The target site offered a binder two different problems side by side. Strand residues Phe24, Leu113 and Ile115, with Phe26 in a neighboring loop, presented a greasy surface that favors nonpolar partners. Around them stood charged side chains, Lys28, Glu114, Arg116 and Lys117, which are costly to bury without a suitable partner. The target was the DUF7024 domain-containing protein from Pseudomonas syringae; DUF denotes a domain of unknown function. The binder was a nanobody, numbered here sequentially along its chain. Structures and outcomes alike were computed; no binding was measured.

Target sequence: MIKASGLSHPESWGAWSDRGDIVFRFAKPLPSKFQLVLTAKAFGPNVDKPFEVLVGHRSYPVKLTADNASYTLDIVNVDSADVLTIKVPLPTSPKQLGMSKDDRTLGIGLDQLEIRKVE

Starting nanobody sequence: DVQLVESGGGLVQPGGSLRLSCAASGRSVSDLLMGWFRQAPGKAREFVVAIVRGIIFSDAVSLEGRFTISRDNAKNTVYLQINSLRPEDTAVYYCASDRDGIFETGFEEEDYAYWGQGTLVTVSS

In the starting model, CDR2 supplied much of the contact. The binder's Ile55 packed against Ile2, Phe24, Phe26 and Leu113 of the target, while its Ile56 lay against Gln112 and Glu114. Phe57 covered Phe26 and Ile115, and Ser58 hydrogen-bonded to Glu114. Backbone hydrogen bonds joined binder residues 56, 58 and 60 to target residues 113, 115 and 117. From CDR3, Phe103 met Met1, Phe107 packed on Pro31 and Lys117, and Glu104 and Asp111 both formed salt bridges with Lys28. This nanobody was the first incumbent, the design against which the next was compared.

## Design 1: Ile56→Ser and Phe103→Val

This design combined Ile56→Ser in CDR2 with Phe103→Val in CDR3. It was far inferior by the score, and the incumbent stayed in place. Ile56 had packed on the target's Gln112 and Glu114; Ser56 hydrogen-bonded to Gln112 instead and kept the backbone bonds to Leu113 and Ile115. Val103 lost the contact with Met1, and the Asp111 salt bridge to Lys28 disappeared as well. The likely cost was nonpolar contact given up at both positions, though their shares cannot be separated.

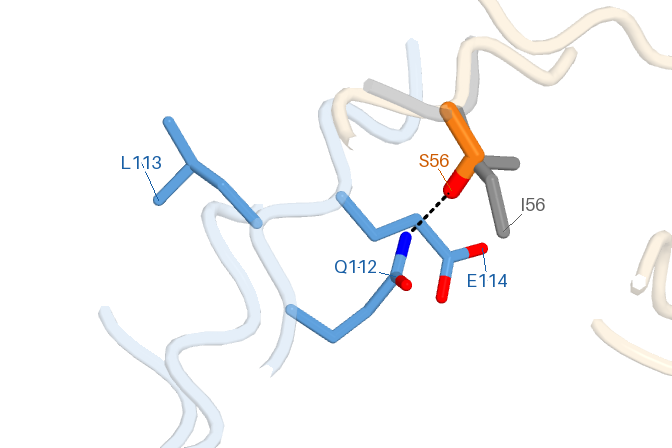
Close-up of Ile56→Ser, with the old side chain in gray, the new one in orange, and target residues Gln112, Leu113 and Glu114 in blue. Dashes in these pictures mark polar contacts in a single prediction; the text follows the consensus of the predictions, so the two can differ.

## Design 2: Ser58→Asn

Ser58, in CDR2, was replaced by Asn. The design was expected to be a weaker binder than the incumbent, which was retained. The contacts alone do not explain this: Asn58 kept the hydrogen bond to the target's Glu114 and the backbone bonds to Ile115 and Lys117, and it added packing on Glu114 and Arg116. One possible reason is that the larger side chain fit less comfortably where the small serine had been.

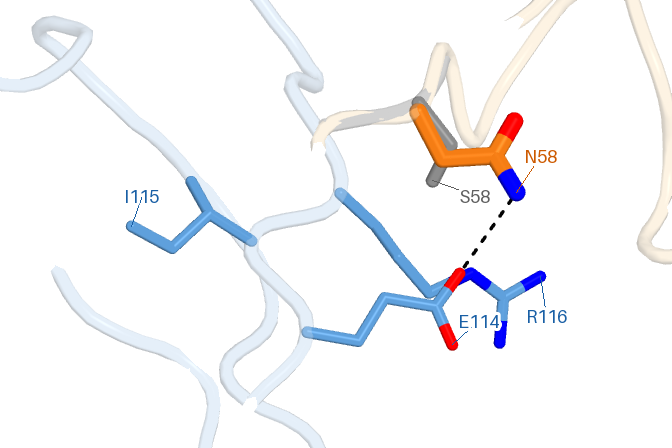
Close-up of Ser58→Asn beside target residues Glu114, Ile115 and Arg116.

## Design 3: Phe103→Met and Phe107→Val

Two CDR3 aromatics were exchanged here, Phe103→Met and Phe107→Val. By the score the result was far inferior, so neither substitution was carried forward. Met103 made only slight contact with the target's Met1 and Ile2. Val107 reached nothing steadily, whereas Phe107 had packed on Pro31 and Lys117. Glu104 gained packing on Ala27, but Asp111 lost its salt bridge to Lys28. Valine was probably too small to replace the aromatic ring at position 107, although the paired change leaves that unproven.

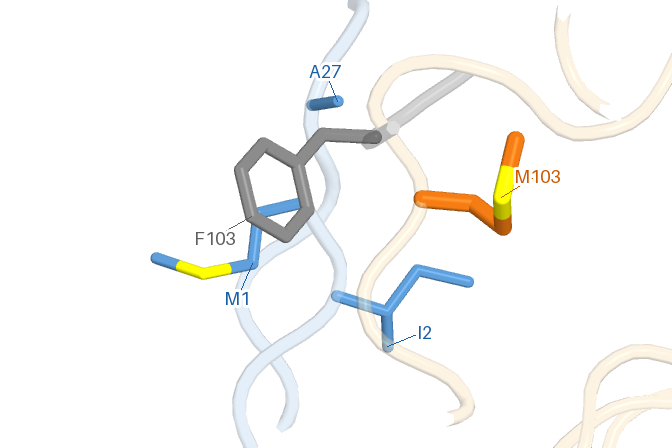
Close-up of Phe103→Met with target residues Met1, Ile2 and Ala27.

## Design 4: Phe57→Tyr and Asp111→Asn

Here Phe57→Tyr in CDR2 was joined to Asp111→Asn in CDR3. The pair was inferior by the score, and the incumbent held. Tyr57 still packed on the target's Ile115 but no longer on Phe26. Asn111 only grazed Lys28, where Asp111 had formed a salt bridge, and the separate salt bridge from Glu104 to Lys28 was also lost. Weaker charge pairing with Lys28 may have contributed, but the design does not show which substitution mattered more.

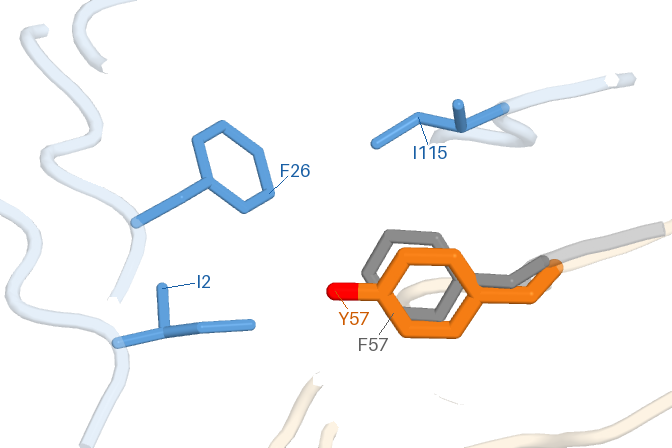
Close-up of Phe57→Tyr with target residues Ile2, Phe26 and Ile115.

## Design 5: Phe103→Leu and Phe107→Tyr

The same two CDR3 positions as in design 3 now received Phe103→Leu and Phe107→Tyr. This design was superior by the score and became the new incumbent, with both substitutions carried forward. Leu103 touched the target's Met1 only lightly, less than Phe103 had. Tyr107 preserved the packing on Pro31 and Lys117 and added a side-chain hydrogen bond to the backbone of Ile115. That extra polar contact on a retained aromatic ring is a plausible source of the gain, but the two changes were not tested apart.

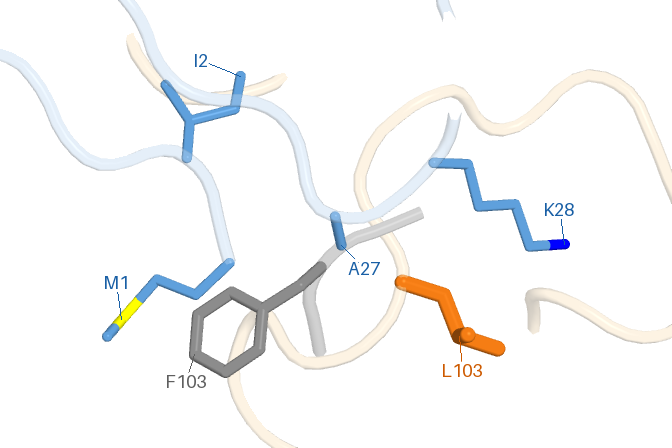
Close-up of Phe103→Leu with target residues Met1, Ile2, Ala27 and Lys28.

## Design 6: Ser58→Arg and Gly101→Val

Ser58→Arg in CDR2 was combined with Gly101→Val in CDR3. The design was expected to be a much weaker binder, and the incumbent was unchanged. Arg58 formed a salt bridge with the target's Glu114 and packed on Glu114 and Arg116, but it also placed a positive charge close to that of Arg116. Val101 lost the faint contact Gly101 had made with Met1. Repulsion from Arg116 may have offset the new salt bridge; the part played by Val101 is unknown.

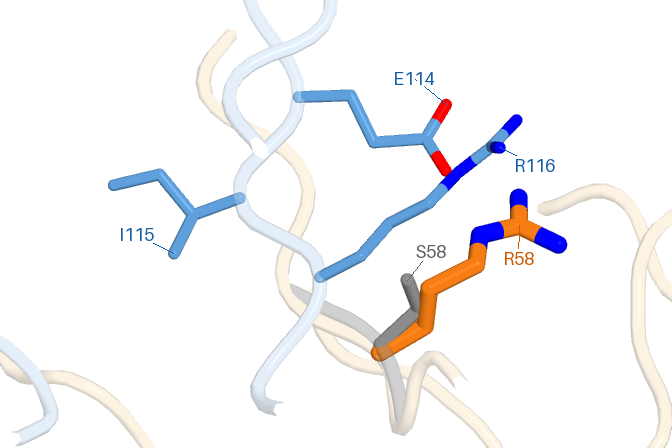
Close-up of Ser58→Arg with target residues Glu114, Ile115 and Arg116.

## Design 7: Val52→Ile and Glu104→Asn

This design paired Val52→Ile in CDR2 with Glu104→Asn in CDR3. Superior by the score, it replaced the incumbent, and both substitutions were kept. In the previous model Val52 had packed on the target's Ile2, a contact Ile52 did not hold. Glu104 had only brushed Phe26 and Ala27, while Asn104 packed on Ala27. Elsewhere, Gly54 gained a backbone hydrogen bond with Leu113, and Leu103 packed on Phe24. Uncharged Asn may have suited the surface near Ala27 better than Glu, but the pair shares the credit.

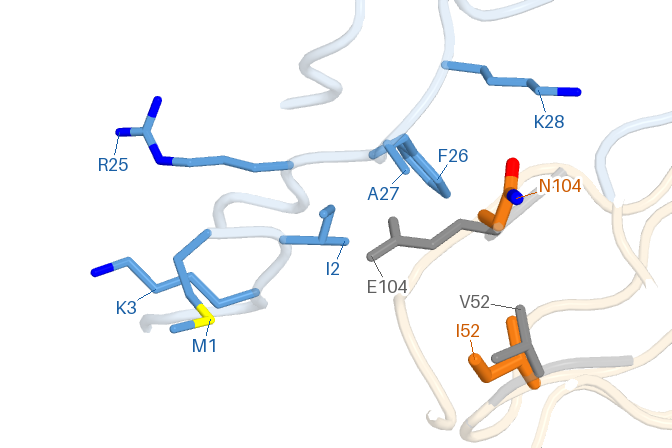
Close-up of Val52→Ile and Glu104→Asn with target residues Met1, Ile2, Lys3, Arg25, Phe26, Ala27 and Lys28.

## Design 8: Phe57→Ser and Leu103→Phe

Phe57→Ser in CDR2 was made together with Leu103→Phe in CDR3. The score put this design level with the incumbent, which stayed. Ser57 gave up packing on the target's Phe26 and kept only a light touch on Ile115. Phe103 spread over Lys3, Phe24, Arg25 and Phe26 and retained the backbone hydrogen bond to Ala27. Thr105 and Tyr107 gained contacts, while Gly54, Ile55 and Asn104 each lost one. Nonpolar contact lost at 57 may have been repaid at 103, a balance the paired design can only suggest.

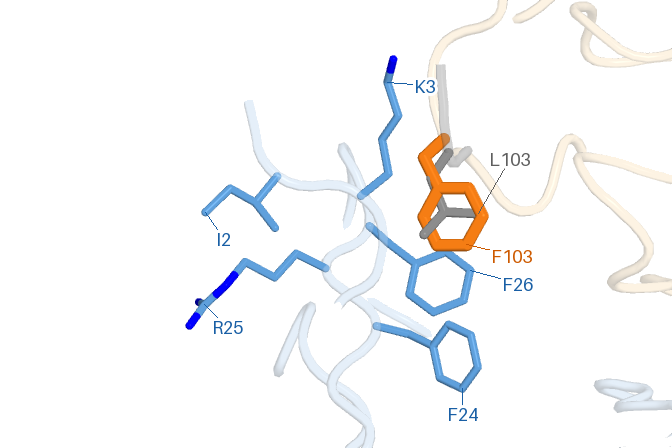
Close-up of Leu103→Phe with target residues Ile2, Lys3, Phe24, Arg25 and Phe26.

## Design 9: Ser58→Gly

Ser58 was reduced to Gly, with no other substitution. The outcome was inferior by the score, and serine remained in the incumbent. Gly58 retained the backbone hydrogen bonds to the target's Ile115 and Lys117, but without a side chain it could not make the hydrogen bond to Glu114. The backbone bond between Gly54 and Leu113 was lost too. The missing polar contact with Glu114 is the simplest explanation.

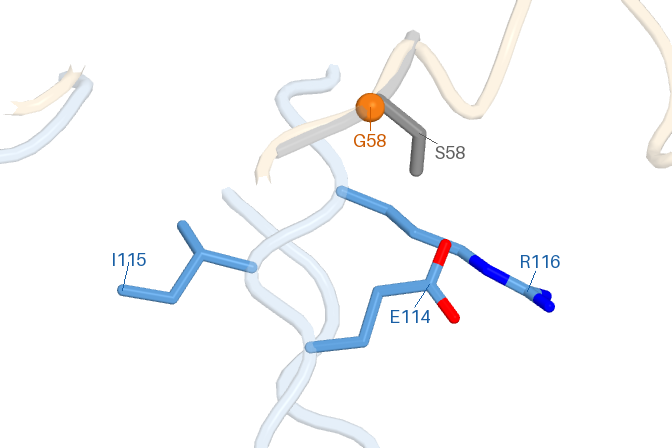
Close-up of Ser58→Gly with target residues Glu114, Ile115 and Arg116.

## Design 10: Tyr107→Phe

In CDR3, Tyr107 was returned to Phe, the residue found there at the start. This made no appreciable difference by the score, and the incumbent kept its tyrosine. Phe107 packed on the target's Pro31 and Lys117 just as Tyr107 had, losing only the side-chain hydrogen bond to the backbone of Ile115. The aromatic ring therefore seemed to matter more than the hydroxyl, which also weakens the case that this hydrogen bond drove the gain in design 5.

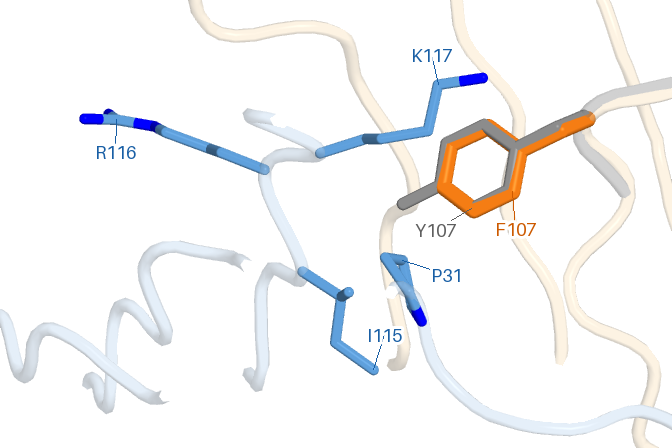
Close-up of Tyr107→Phe with target residues Pro31, Ile115, Arg116 and Lys117.

## Design 11: Gly54→Lys and Ile56→Asp

Both substitutions lay in CDR2: Gly54→Lys and Ile56→Asp. The design was expected to be a weaker binder, and neither was adopted. Lys54 kept the backbone hydrogen bond to the target's Leu113 without adding a side-chain contact. Asp56 hydrogen-bonded to Gln112, still packed on Glu114, and held its backbone bonds to Leu113 and Ile115. An acid near Glu114 is an unfavorable exchange for a nonpolar isoleucine and may have contributed, but Lys54 cannot be excluded as a cause.

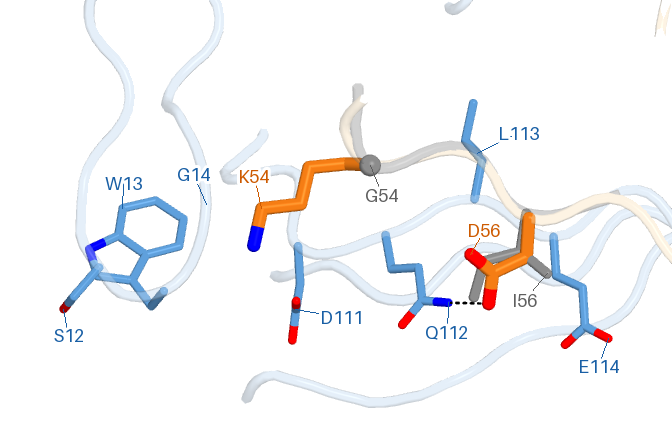
Close-up of Gly54→Lys and Ile56→Asp with target residues Ser12, Trp13, Gly14, Asp111, Gln112, Leu113 and Glu114.

## Design 12: Phe57→Thr and Tyr107→Trp

Phe57→Thr in CDR2 accompanied Tyr107→Trp in CDR3. Their combination was inferior by the score, leaving the incumbent as it was. Thr57 barely met the target's Ile115 and lost Phe26 altogether. Trp107 packed on Pro31, Ile115 and Lys117 but no longer hydrogen-bonded to the Ile115 backbone. The backbone bond from Gly54 to Leu113 also went missing. Loss of the aromatic surface at 57 may have outweighed the wider packing at 107, though the two effects remain entangled.

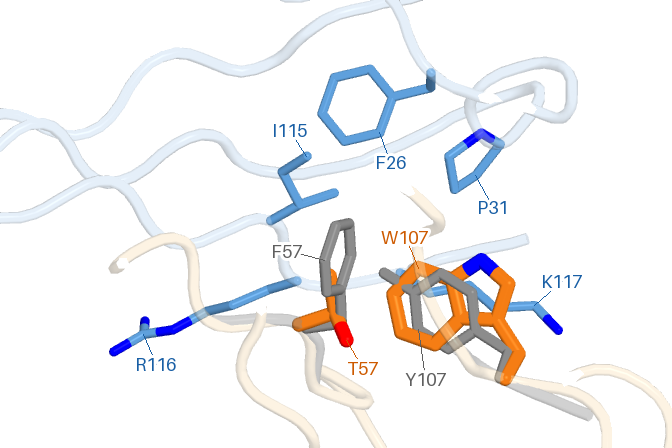
Close-up of Phe57→Thr and Tyr107→Trp with target residues Phe26, Pro31, Ile115, Arg116 and Lys117.

## Design 13: Asn104→Asp and Tyr107→Trp

Two CDR3 residues changed, Asn104→Asp and Tyr107→Trp. Again the design was inferior by the score, and the incumbent was retained. Asp104 gained packing on the target's Met1, Ile2, Phe26 and Ala27, plus side-chain hydrogen bonds to the backbones of Ile2 and Ala27. Trp107 packed as it had in design 12. Against these gains, Leu103 lost Ile2 and Phe24, and Gly54 lost its backbone bond to Leu113. The contact changes do not settle the result; placing a charged Asp against nonpolar residues is one possible cost.

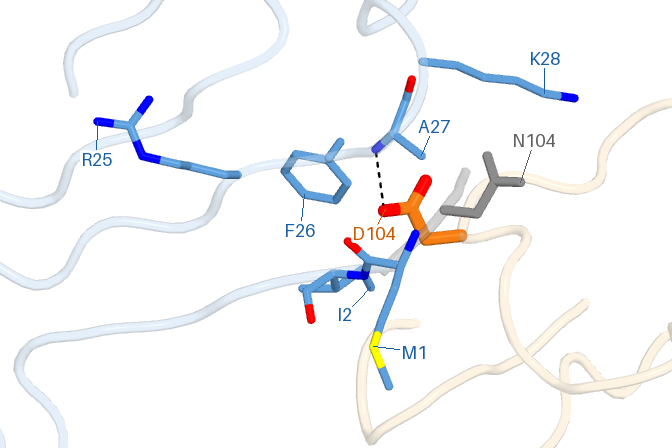
Close-up of Asn104→Asp with target residues Met1, Ile2, Arg25, Phe26, Ala27 and Lys28.

## Design 14: Gly54→Ile

Gly54, in CDR2, was replaced by Ile as a single substitution. The design was expected to be a stronger binder and became the incumbent, with Ile54 carried forward. Glycine had offered only its backbone hydrogen bond to the target's Leu113. Ile54 kept that bond and packed on Leu110, and Thr105 gained packing on Lys28. Added nonpolar contact with Leu110 is the likely reason for the improvement.

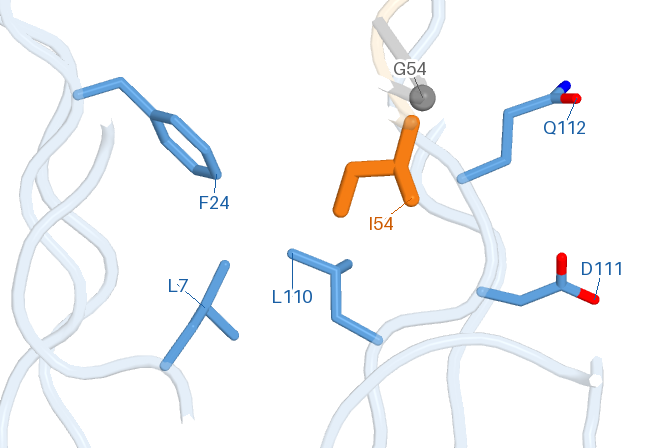
Close-up of Gly54→Ile with target residues Leu7, Phe24, Leu110, Asp111 and Gln112.

## Design 15: Ile54→Asn

Position 54 was changed again, this time by Ile54→Asn alone. The score was essentially unchanged, so the incumbent kept its isoleucine. Asn54 gave up packing on the target's Leu110 but formed a side-chain hydrogen bond to the backbone of Asp111, with the backbone bond to Leu113 intact. Thr105 lost its packing on Lys28. The new polar contact appeared to compensate for the nonpolar one.

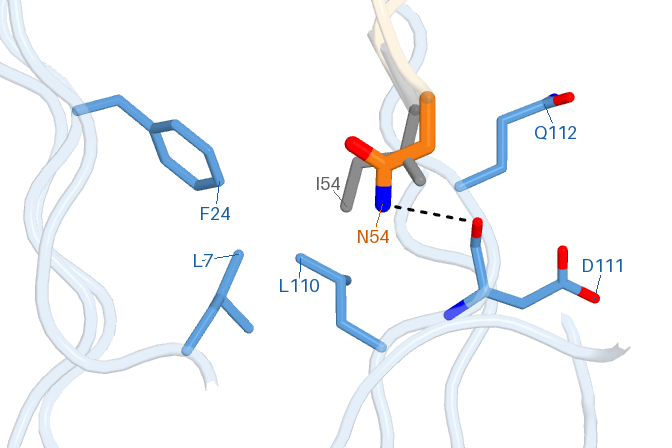
Close-up of Ile54→Asn with target residues Leu7, Phe24, Leu110, Asp111 and Gln112.

## Design 16: Ile54→Asn and Ser58→Asp

Ile54→Asn was repeated, now with Ser58→Asp, also in CDR2. This design was inferior by the score, and the incumbent survived unchanged. Asn54 made the same contacts as in design 15, where it had cost nothing appreciable, so the loss pointed to Asp58. That residue formed a salt bridge with the target's Arg116, but its negative charge also lay close to Glu114, where Ser58 had hydrogen-bonded. Repulsion from Glu114 probably outweighed the attraction to Arg116.

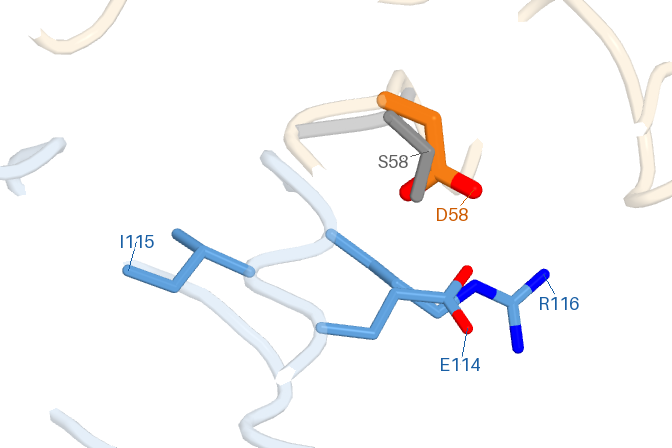
Close-up of Ser58→Asp with target residues Glu114, Ile115 and Arg116.

## Design 17: Ile54→Leu and Asp111→Asn

Ile54→Leu in CDR2 was paired with Asp111→Asn in CDR3. The design scored on a par with the incumbent, and neither substitution was taken up. Leu54 reproduced the isoleucine's packing on the target's Leu110 and its backbone bond to Leu113. Asn111 exchanged the salt bridge with Lys28 for a hydrogen bond. Similar nonpolar character at 54 and a surviving polar contact at 111 are consistent with the unchanged score.

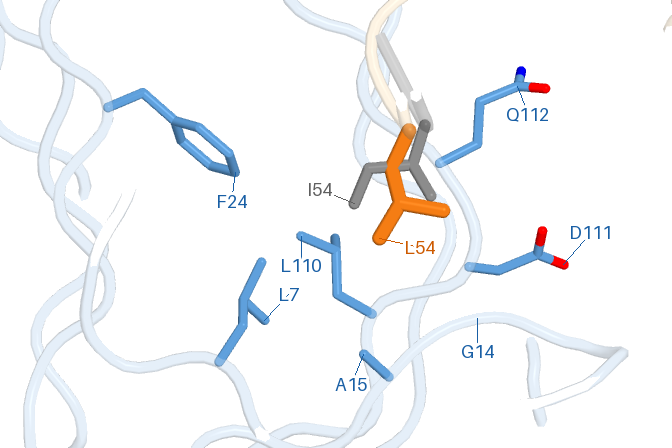
Close-up of Ile54→Leu with target residues Leu7, Gly14, Ala15, Phe24, Leu110, Asp111 and Gln112.

## The best design

The overall best was design 14, far superior to the starting nanobody by the score. It carried Val52→Ile, Gly54→Ile, Phe103→Leu, Glu104→Asn and Phe107→Tyr.

Final nanobody sequence: DVQLVESGGGLVQPGGSLRLSCAASGRSVSDLLMGWFRQAPGKAREFVVAIIRIIIFSDAVSLEGRFTISRDNAKNTVYLQINSLRPEDTAVYYCASDRDGILNTGYEEEDYAYWGQGTLVTVSS

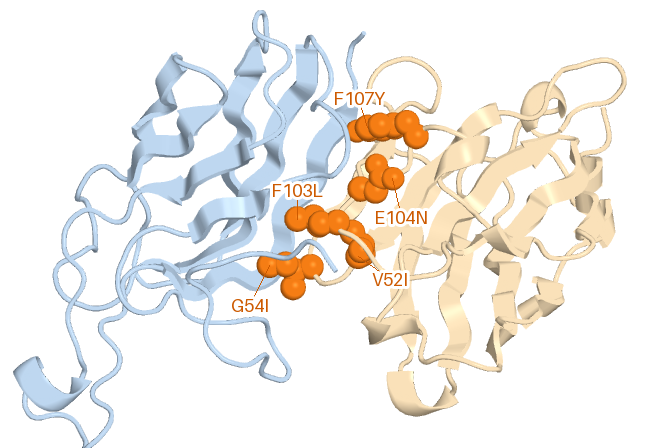
The whole final complex, with the target in pale blue, the binder in pale orange, and the side chains that differ from the start shown as orange spheres.

## What this target wants from a binder

The predictions favored a nonpolar CDR2 bordered by a small polar residue. At position 54, Ile improved on Gly by reaching the target's Leu110; Asn was equally acceptable, and Leu appeared to be. Ile55, on Phe24, Phe26 and Leu113, was never varied. Ile56 is best kept, since Ser and Asp there appeared only in inferior designs, each alongside another substitution.

Position 58 gave the clearest lesson. Serine, small and hydrogen-bonded to Glu114, was preferred to Asn and Gly when each was tested alone, and to Asp by comparison with design 15. Arg also fared badly, though in a pair. With Glu114 and Arg116 so close together, a charge of either sign risks repulsion.

Phe57 covers Phe26 and Ile115, but its importance is uncertain: Tyr and Thr occurred in inferior pairs, while Ser was tolerated alongside Phe103. In CDR3, position 103 favored a large nonpolar residue, Leu or Phe, near Phe24 and Phe26; Val and Met came only in far inferior pairs. Position 107 favored Tyr or Phe against Pro31 and Lys117. Val seemed too small, and Trp brought no benefit in either pair.

Asn104 was part of an improved pair, whereas Asp104 was part of an inferior one. At 111, an acid can pair with Lys28, and Asn may serve if it keeps a hydrogen bond there. The predictions thus favor filling the greasy patch, matching the charged rim with care, and avoiding new charges beside Glu114 and Arg116.